The surface this binder covers is mostly exposed beta sheet. It belongs to a NUDIX hydrolase from Streptomyces, and it mixes small hydrophobic side chains with threonines, a histidine and a few charged residues, with loops alongside. A 63-residue minibinder lays its own strands across it.

The target sequence: MDTDVRTRVSAYAIAVDDDRLLLARLSAASPVFAPGLWHLPGGGIDPGEQPVEALARELREETGLELSAARLPDARSYGARRHGVSWHLTALFYAVDLPRGAPVVTETDGSTDAAVWVPLADLRTSTLSPAAADAVRMLGSRSGHHE

The starting binder: MEVIKLTREELKEFAKQDFDEKRVFRYEGEIYGVALFIKNGQLAAVVQLDEEAEELNAFIFDQ

Co-folded model of the target and the binder:
């Protein structure tokens, strides 16, 4: 039988400034996670891109903010089954520096319909995408435990 | 970005290249992990680790 596993790698930004995390709300066009959940800015890596280049492009599209620096990423892989096909998905979580400023979504038909700096104290796991929830756990782990 | 398949023996040979740093992420109770290969301050490769697979996916990035 066919045992092929499909694969994907995506780059996501973890941007924290003044105890706020930058989040992007998923639109009705979101293909993977439910619309209305808060997700990390980022996405898939296009042919010919370095992951940081893809991240910079996605940040401009989803938040209007320019990436100024990125640290080497943390990563996590997931197994998923979709329409009878098994997936091996890898998220690259980049801690980034962004300029201060109100984010503005510049894409009109994309998977993101809002971008907001949310106080860490106001985060609620029930409103986060699985990847965003994992990133929040990574932030907590770093403050109390090294990787 | 180029995607190739590596056997575990081929991964051992791949890892012998002159990388500046290798990072491995594994989570307790999961069969999946990730190996990151870094050169010149940039991500050179991502390898998806899978305890049940004969071949592993390696994502190779241009410099």

All structures and outcomes here are computed, and none has been measured. Each step applies substitutions to the template, meaning the best design so far.

At the start, binder Gln48 hydrogen-bonds to the target's Thr90 and the backbone of its His88. Binder Leu43 and Val46 rest on target Leu92, while binder Phe25, Tyr27 and Glu30 face the target's Asp74 to Arg76 stretch.

The first step, F25Y/V46F/Q48L, is predicted to be a large regression from the template. Tyr25 adds a hydrogen bond to target Asp74, and Phe46 reaches target Val9. Leu48 still lies against the sheet, but its side chain cannot make glutamine's hydrogen bonds, a loss that may outweigh those gains.

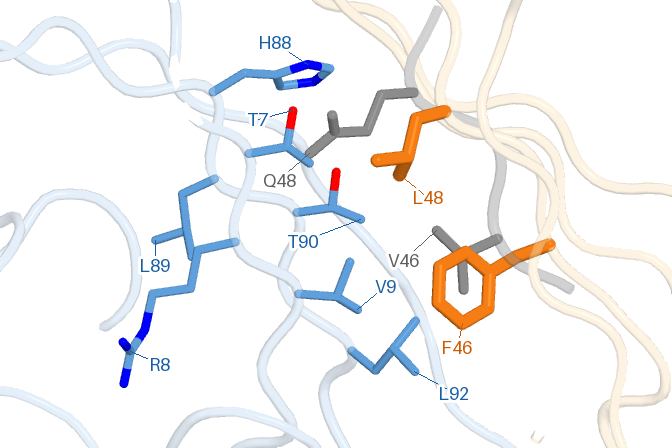
Q48L and V46F near target Val9, His88, Thr90 and Leu92, with old side chains gray, new ones orange and target residues blue. Dashes in these pictures mark polar contacts in a single prediction; the text counts only contacts that most of the models share.

For the F25V/I38E/L49F variant, predicted affinity declines. Val25 hardly reaches target Asp74 and Ala75, which phenylalanine covered, and Glu38 gives up isoleucine's fit against target Leu72. Phe49 finds no lasting partner. Thinner hydrophobic contact is a likely cause.

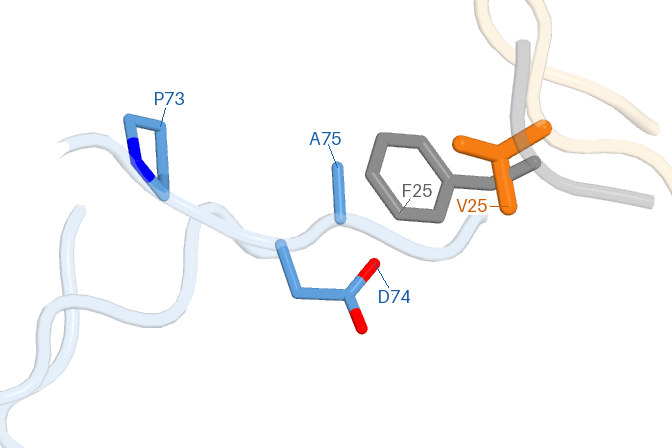
F25V beside target Pro73, Asp74 and Ala75.

On a computed first look, E21G/Y27M/F61M seems to hurt binding badly. Phe61, on the binder's fifth strand, sat against target Ile45 and Pro51, whereas flexible methionine only grazes that area. Met27 keeps contact with target Arg76, but binder Glu30 loses its salt bridge there.

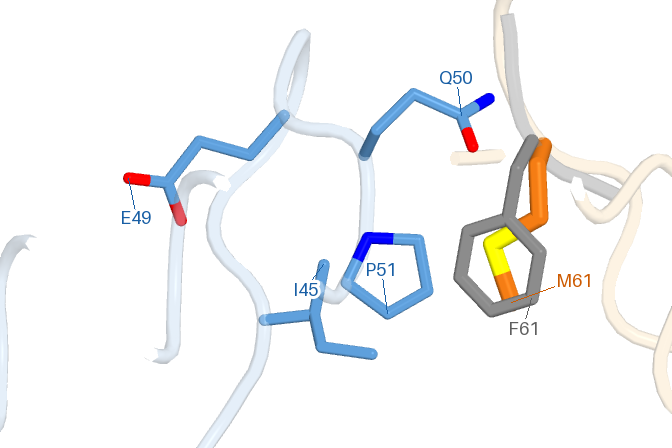
F61M beside target Ile45, Gln50 and Pro51.

The M1L/F25L/Q42M change seems to hurt in the prediction. Leu1 loosens the contact with target Ile45, and Leu25 keeps target Ala75 but drops Asp74. Met42 settles against target Gln50, apparently too little compensation, especially as binder Tyr32 also leaves target Tyr78 and Gly79.

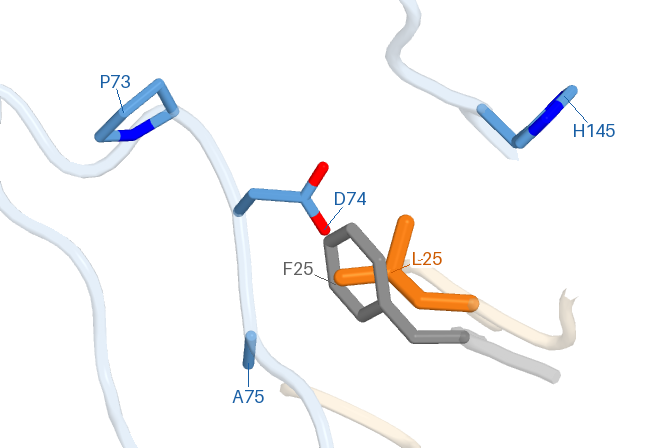
F25L beside target Pro73, Asp74 and Ala75.

For Y27H/Q42E/E55L, the model expects binding to fall. The binder's loop residue Tyr27 leaned on target Arg76, and the smaller histidine only brushes it. Neither Glu42 nor Leu55 engages the target steadily, so nothing obvious replaces that contact.

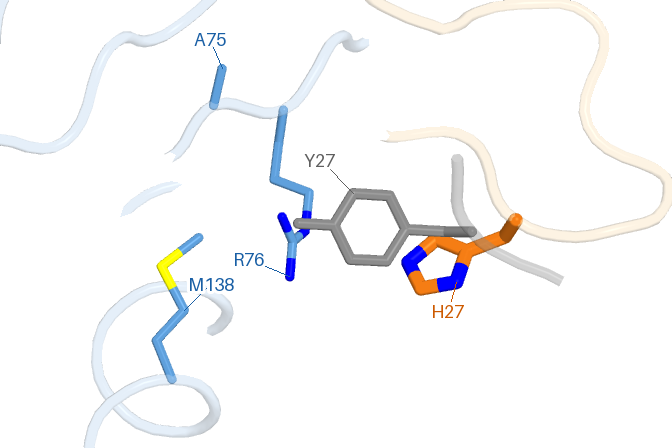
Y27H near target Ala75, Arg76 and Met138.

In simulations of the complex, F25I/V46D/L49Q is predicted to bind far less favorably than the template. The binder cannot be placed reliably, so its new contacts are unknown. Val46 sat on target Leu92, however, and burying a charged aspartate against leucine is plausibly costly.

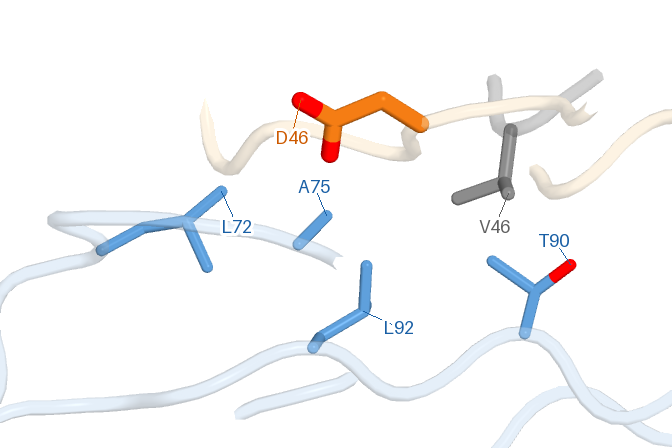
V46D with target Leu72, Ala75, Thr90 and Leu92.

The Y27E/Q48M/F59L step is computed as a large regression. Glu27 forms a salt bridge with target Arg76, but binder Glu30 loses its own. Met48 keeps target Thr7 without the hydrogen bonds to His88 and Thr90, and Leu59 falls away from target Thr7 and Val9. Again, a nonpolar residue at binder position 48 looks like a poor trade.

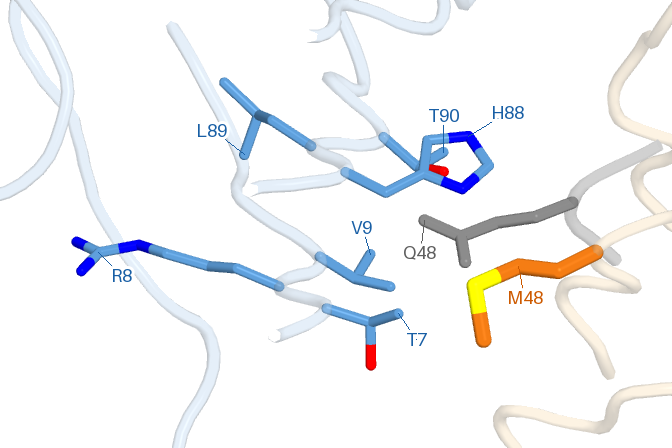
Q48M among target Thr7, His88 and Thr90.

For V34L/Q42Y/Q48W, modelled affinity declines steeply, and no dependable binding arrangement emerges. Binder Val34 and Gln48 both contacted target Thr90 from neighboring strands, so enlarging both may overcrowd the space between the sheets.

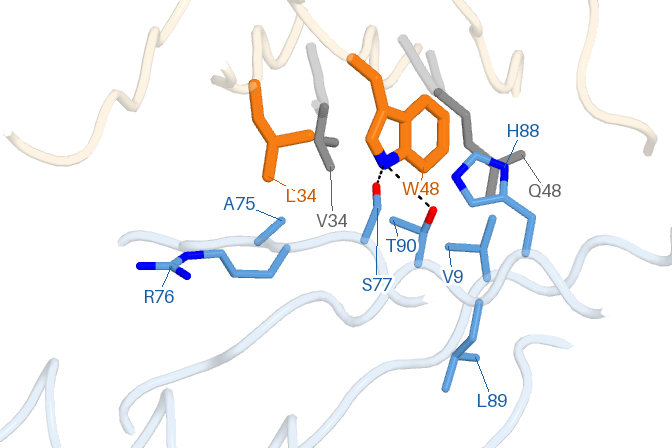
Q48W and V34L with target Ala75, Ser77, His88 and Thr90.

Next, Y32P/Q42E/L49Y seems to hurt predicted binding. Pro32, on the third strand, retains target His88 and makes a backbone hydrogen bond to Ser77, but cannot cover Tyr78 and Gly79 as tyrosine did. Proline also tends to distort strands, which may contribute. Glu42 and Tyr49 offer little contact.

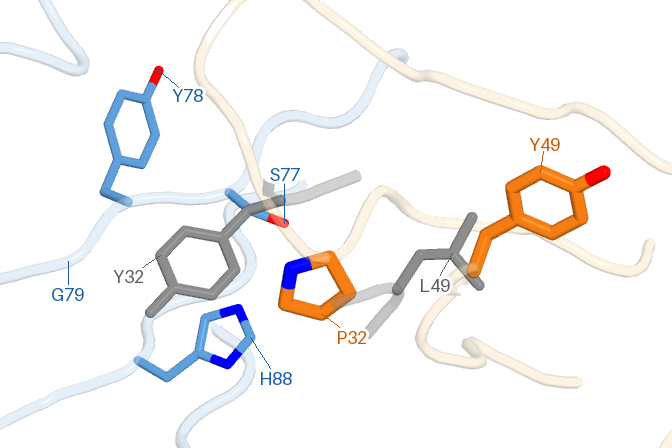
Y32P and L49Y near target Ser77, Tyr78, Gly79 and His88.

The V46I/Q48R/F59D change appears to hurt in the model. Ile46 still meets target Leu92, but Arg48 only skims target His88, without the original hydrogen bonds, and Asp59 abandons target Thr7 and Val9. The binder shifts, perhaps because these charges suit that largely uncharged patch poorly.

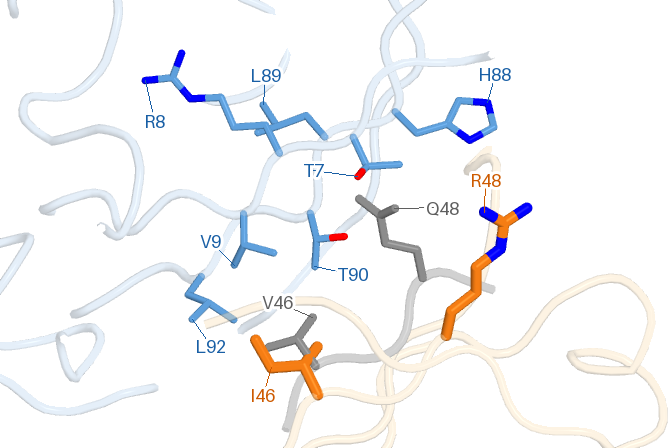
Q48R and V46I near target Thr7, His88, Thr90 and Leu92.

For F25Y/Y32Q/N57H, the model expects binding to hold about level, and the template stays. Tyr25 and His57 preserve their predecessors' contacts. Gln32 keeps target His88 and exchanges the ring's packing on Tyr78 and Gly79 for a hydrogen bond to the Gly79 backbone. An aromatic ring thus seems optional at binder position 32.

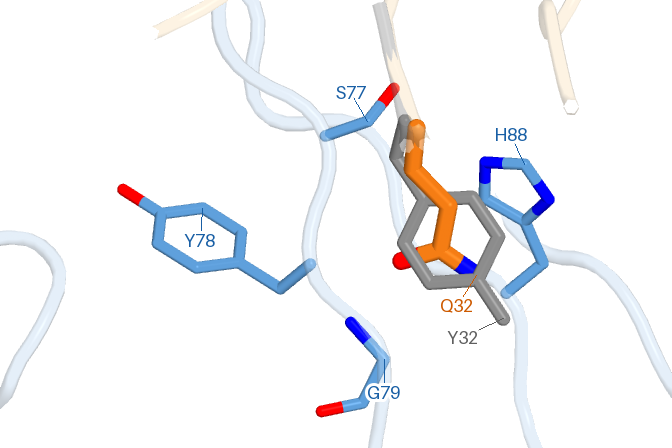
Y32Q beside target Ser77, Tyr78, Gly79 and His88.

In complex with the target, Y27H/Q42E/L49Y is predicted to bind less favorably than the template. This time His27 both touches and hydrogen-bonds to target Arg76, while binder Glu30 loses its salt bridge. Glu42 and Tyr49 remain peripheral, and the contacts do not single out a cause.

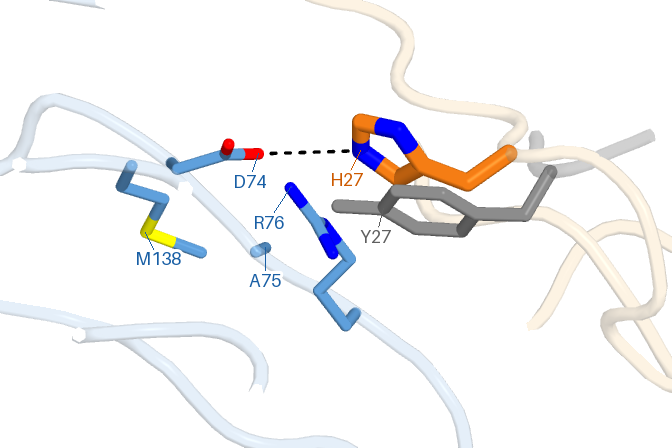
Y27H near target Asp74, Arg76 and Met138.

E21D/L36M/F59P comes out as a large predicted regression, with no trustworthy placement of the binder. Leu36 had rested on target Pro73 and Ala75, and Phe59 on target Thr7 and Val9. Proline removes both a ring and a backbone hydrogen-bond donor, which could unsettle the fifth strand.

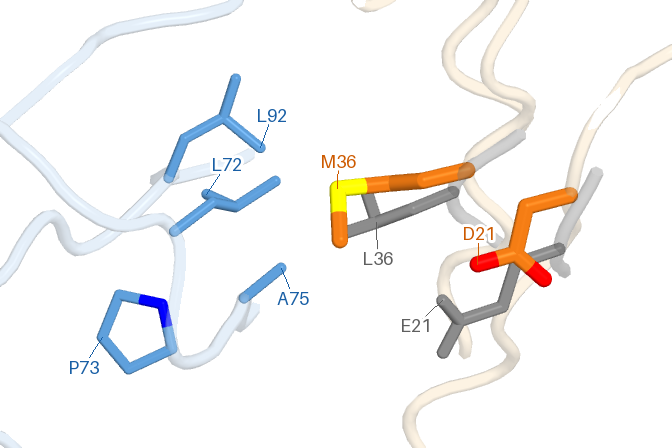
L36M and E21D with target Leu72, Pro73, Ala75 and Leu92.

For the Y27T/G41V/N57R variant, expected affinity declines. Short Thr27 loses target Arg76, and binder Glu30 and Val34 let go of it too. Arg57 makes weaker contact with target Thr7 than asparagine did, and Val41 gains no real purchase on target Leu72. These uncompensated losses probably add up.

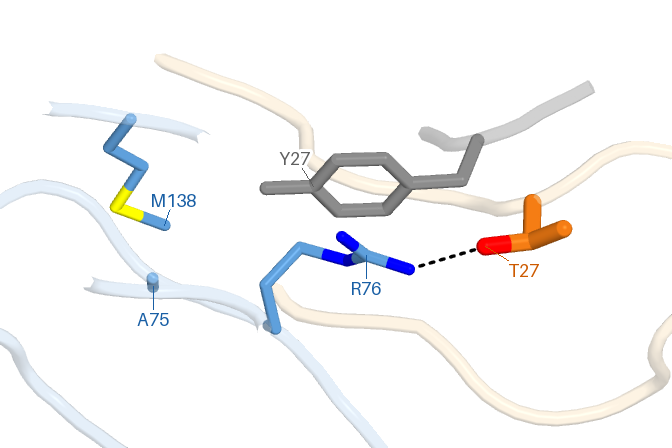
Y27T near target Ala75, Arg76 and Met138.

At a glance, Y27R/E30K/F59L seems to help predicted binding, and it becomes the template. Arg27 replaces tyrosine's packing on target Arg76 with a salt bridge to target Asp134, despite lying near Arg76's like charge. Lys30 gives up the old salt bridge, and Leu59 keeps target Val9. Elsewhere, binder Gln48 nestles against target Val9 and Thr90, and the backbone of binder Gly33 bonds to target Ser77. Arginine's reach to Asp134 is an appealing explanation, though no variant isolates it.

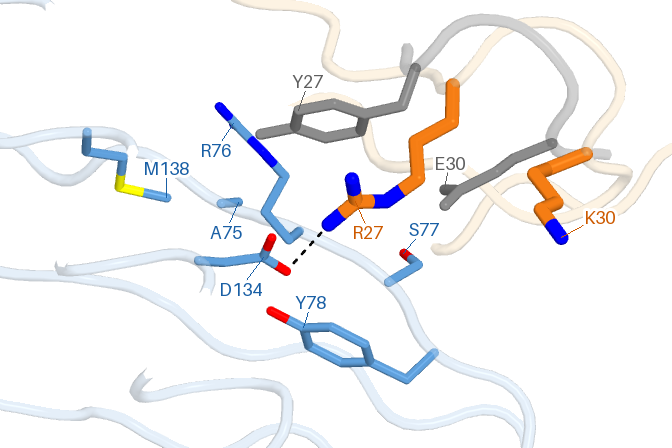
Y27R and E30K near target Arg76, Tyr78 and Asp134.

On this new template, the L43V/Q48N/D62Q change is predicted to hurt a great deal. Asn48, one carbon shorter than glutamine, bonds to target His88 but loses the links to its backbone and to Thr90. Val43 picks up a backbone hydrogen bond to target Gln50 as Gln62 loses one, and the binder moves. Length may matter as much as polarity at position 48.

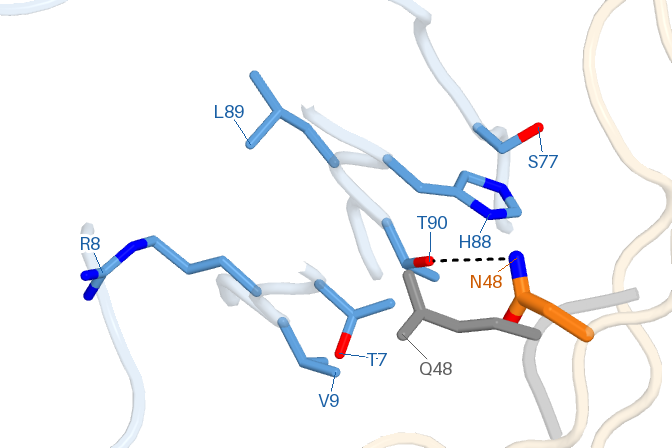
Q48N among target Thr7, Val9, His88 and Thr90.

For F25I/R27H/G41T, the model expects binding to fall sharply. His27 trades the salt bridge with target Asp134 for contact with Ser77. Ile25 leaves target Asp74 for Arg76, Ser77 and Thr90, and Thr41 meets target Arg71. These new contacts come with a displaced binder, whose Tyr32 and Gly33 lose partners, which may explain why they do not pay.

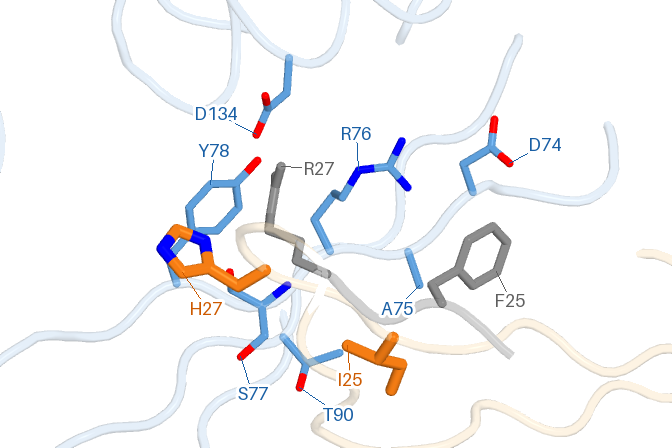
F25I and R27H near target Asp74, Arg76, Ser77 and Asp134.

In simulations, M1Q/F25K/V34A is predicted to bind more favorably than the template, and it is carried forward. Gln1 swaps packing on target Ile45 for a hydrogen bond to the Asp46 backbone. Lys25 still lies on target Ala75 and adds a salt bridge to Asp74, although Arg76 is close. Ala34 touches the sheet more lightly than valine, and binder Gln48 gains a bond to the backbone of target Arg8. The new polar contacts plausibly help, but the substitutions share the credit.

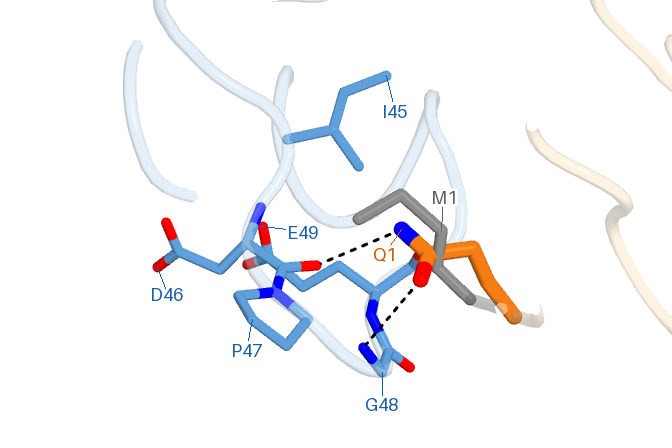
M1Q beside target Ile45, Asp46 and Pro47.

The best design is therefore M1Q/F25K/Y27R/E30K/V34A/F59L, predicted to bind far better than the start, with a confidently modelled interface.

Its sequence: QEVIKLTREELKEFAKQDFDEKRVKRREGKIYGAALFIKNGQLAAVVQLDEEAEELNALIFDQ

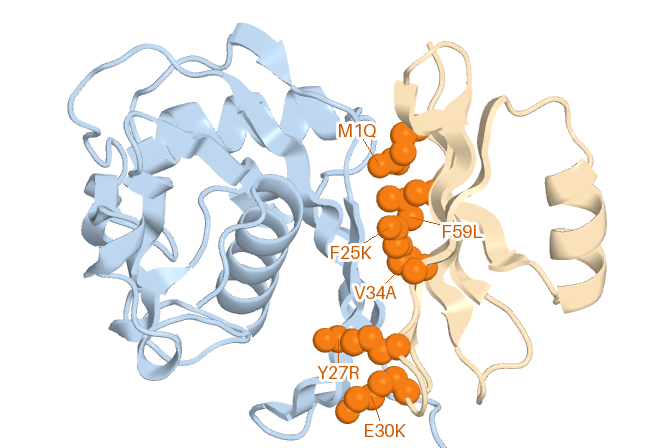
The final complex, with the target pale blue, the binder pale orange and side chains that differ from the start as orange spheres.

What does this target want from a binder? The predictions favor glutamine at binder position 48, hydrogen-bonding to target Thr90 and the backbones of Arg8 and His88. Every variant replacing it fares worse, though always alongside other substitutions. Around it they favor hydrophobic packing: binder Leu36 on target Ala75, Ile38 on Leu72, Leu43 and Val46 on Leu92, Leu59 on Val9, and Phe61 on Pro51. Binder position 32 accepts tyrosine or apparently glutamine, and 34 can be small.

Long, positively charged side chains are favored at binder positions 25 and 27, where they reach target Asp74 and Asp134, along with a hydrogen-bond donor at position 1. Judging from these combined substitutions, the predictions discourage branched aliphatic residues at 25, histidine or threonine at 27, acidic residues at the hydrophobic positions 38, 46 and 59, and proline in the interface strands.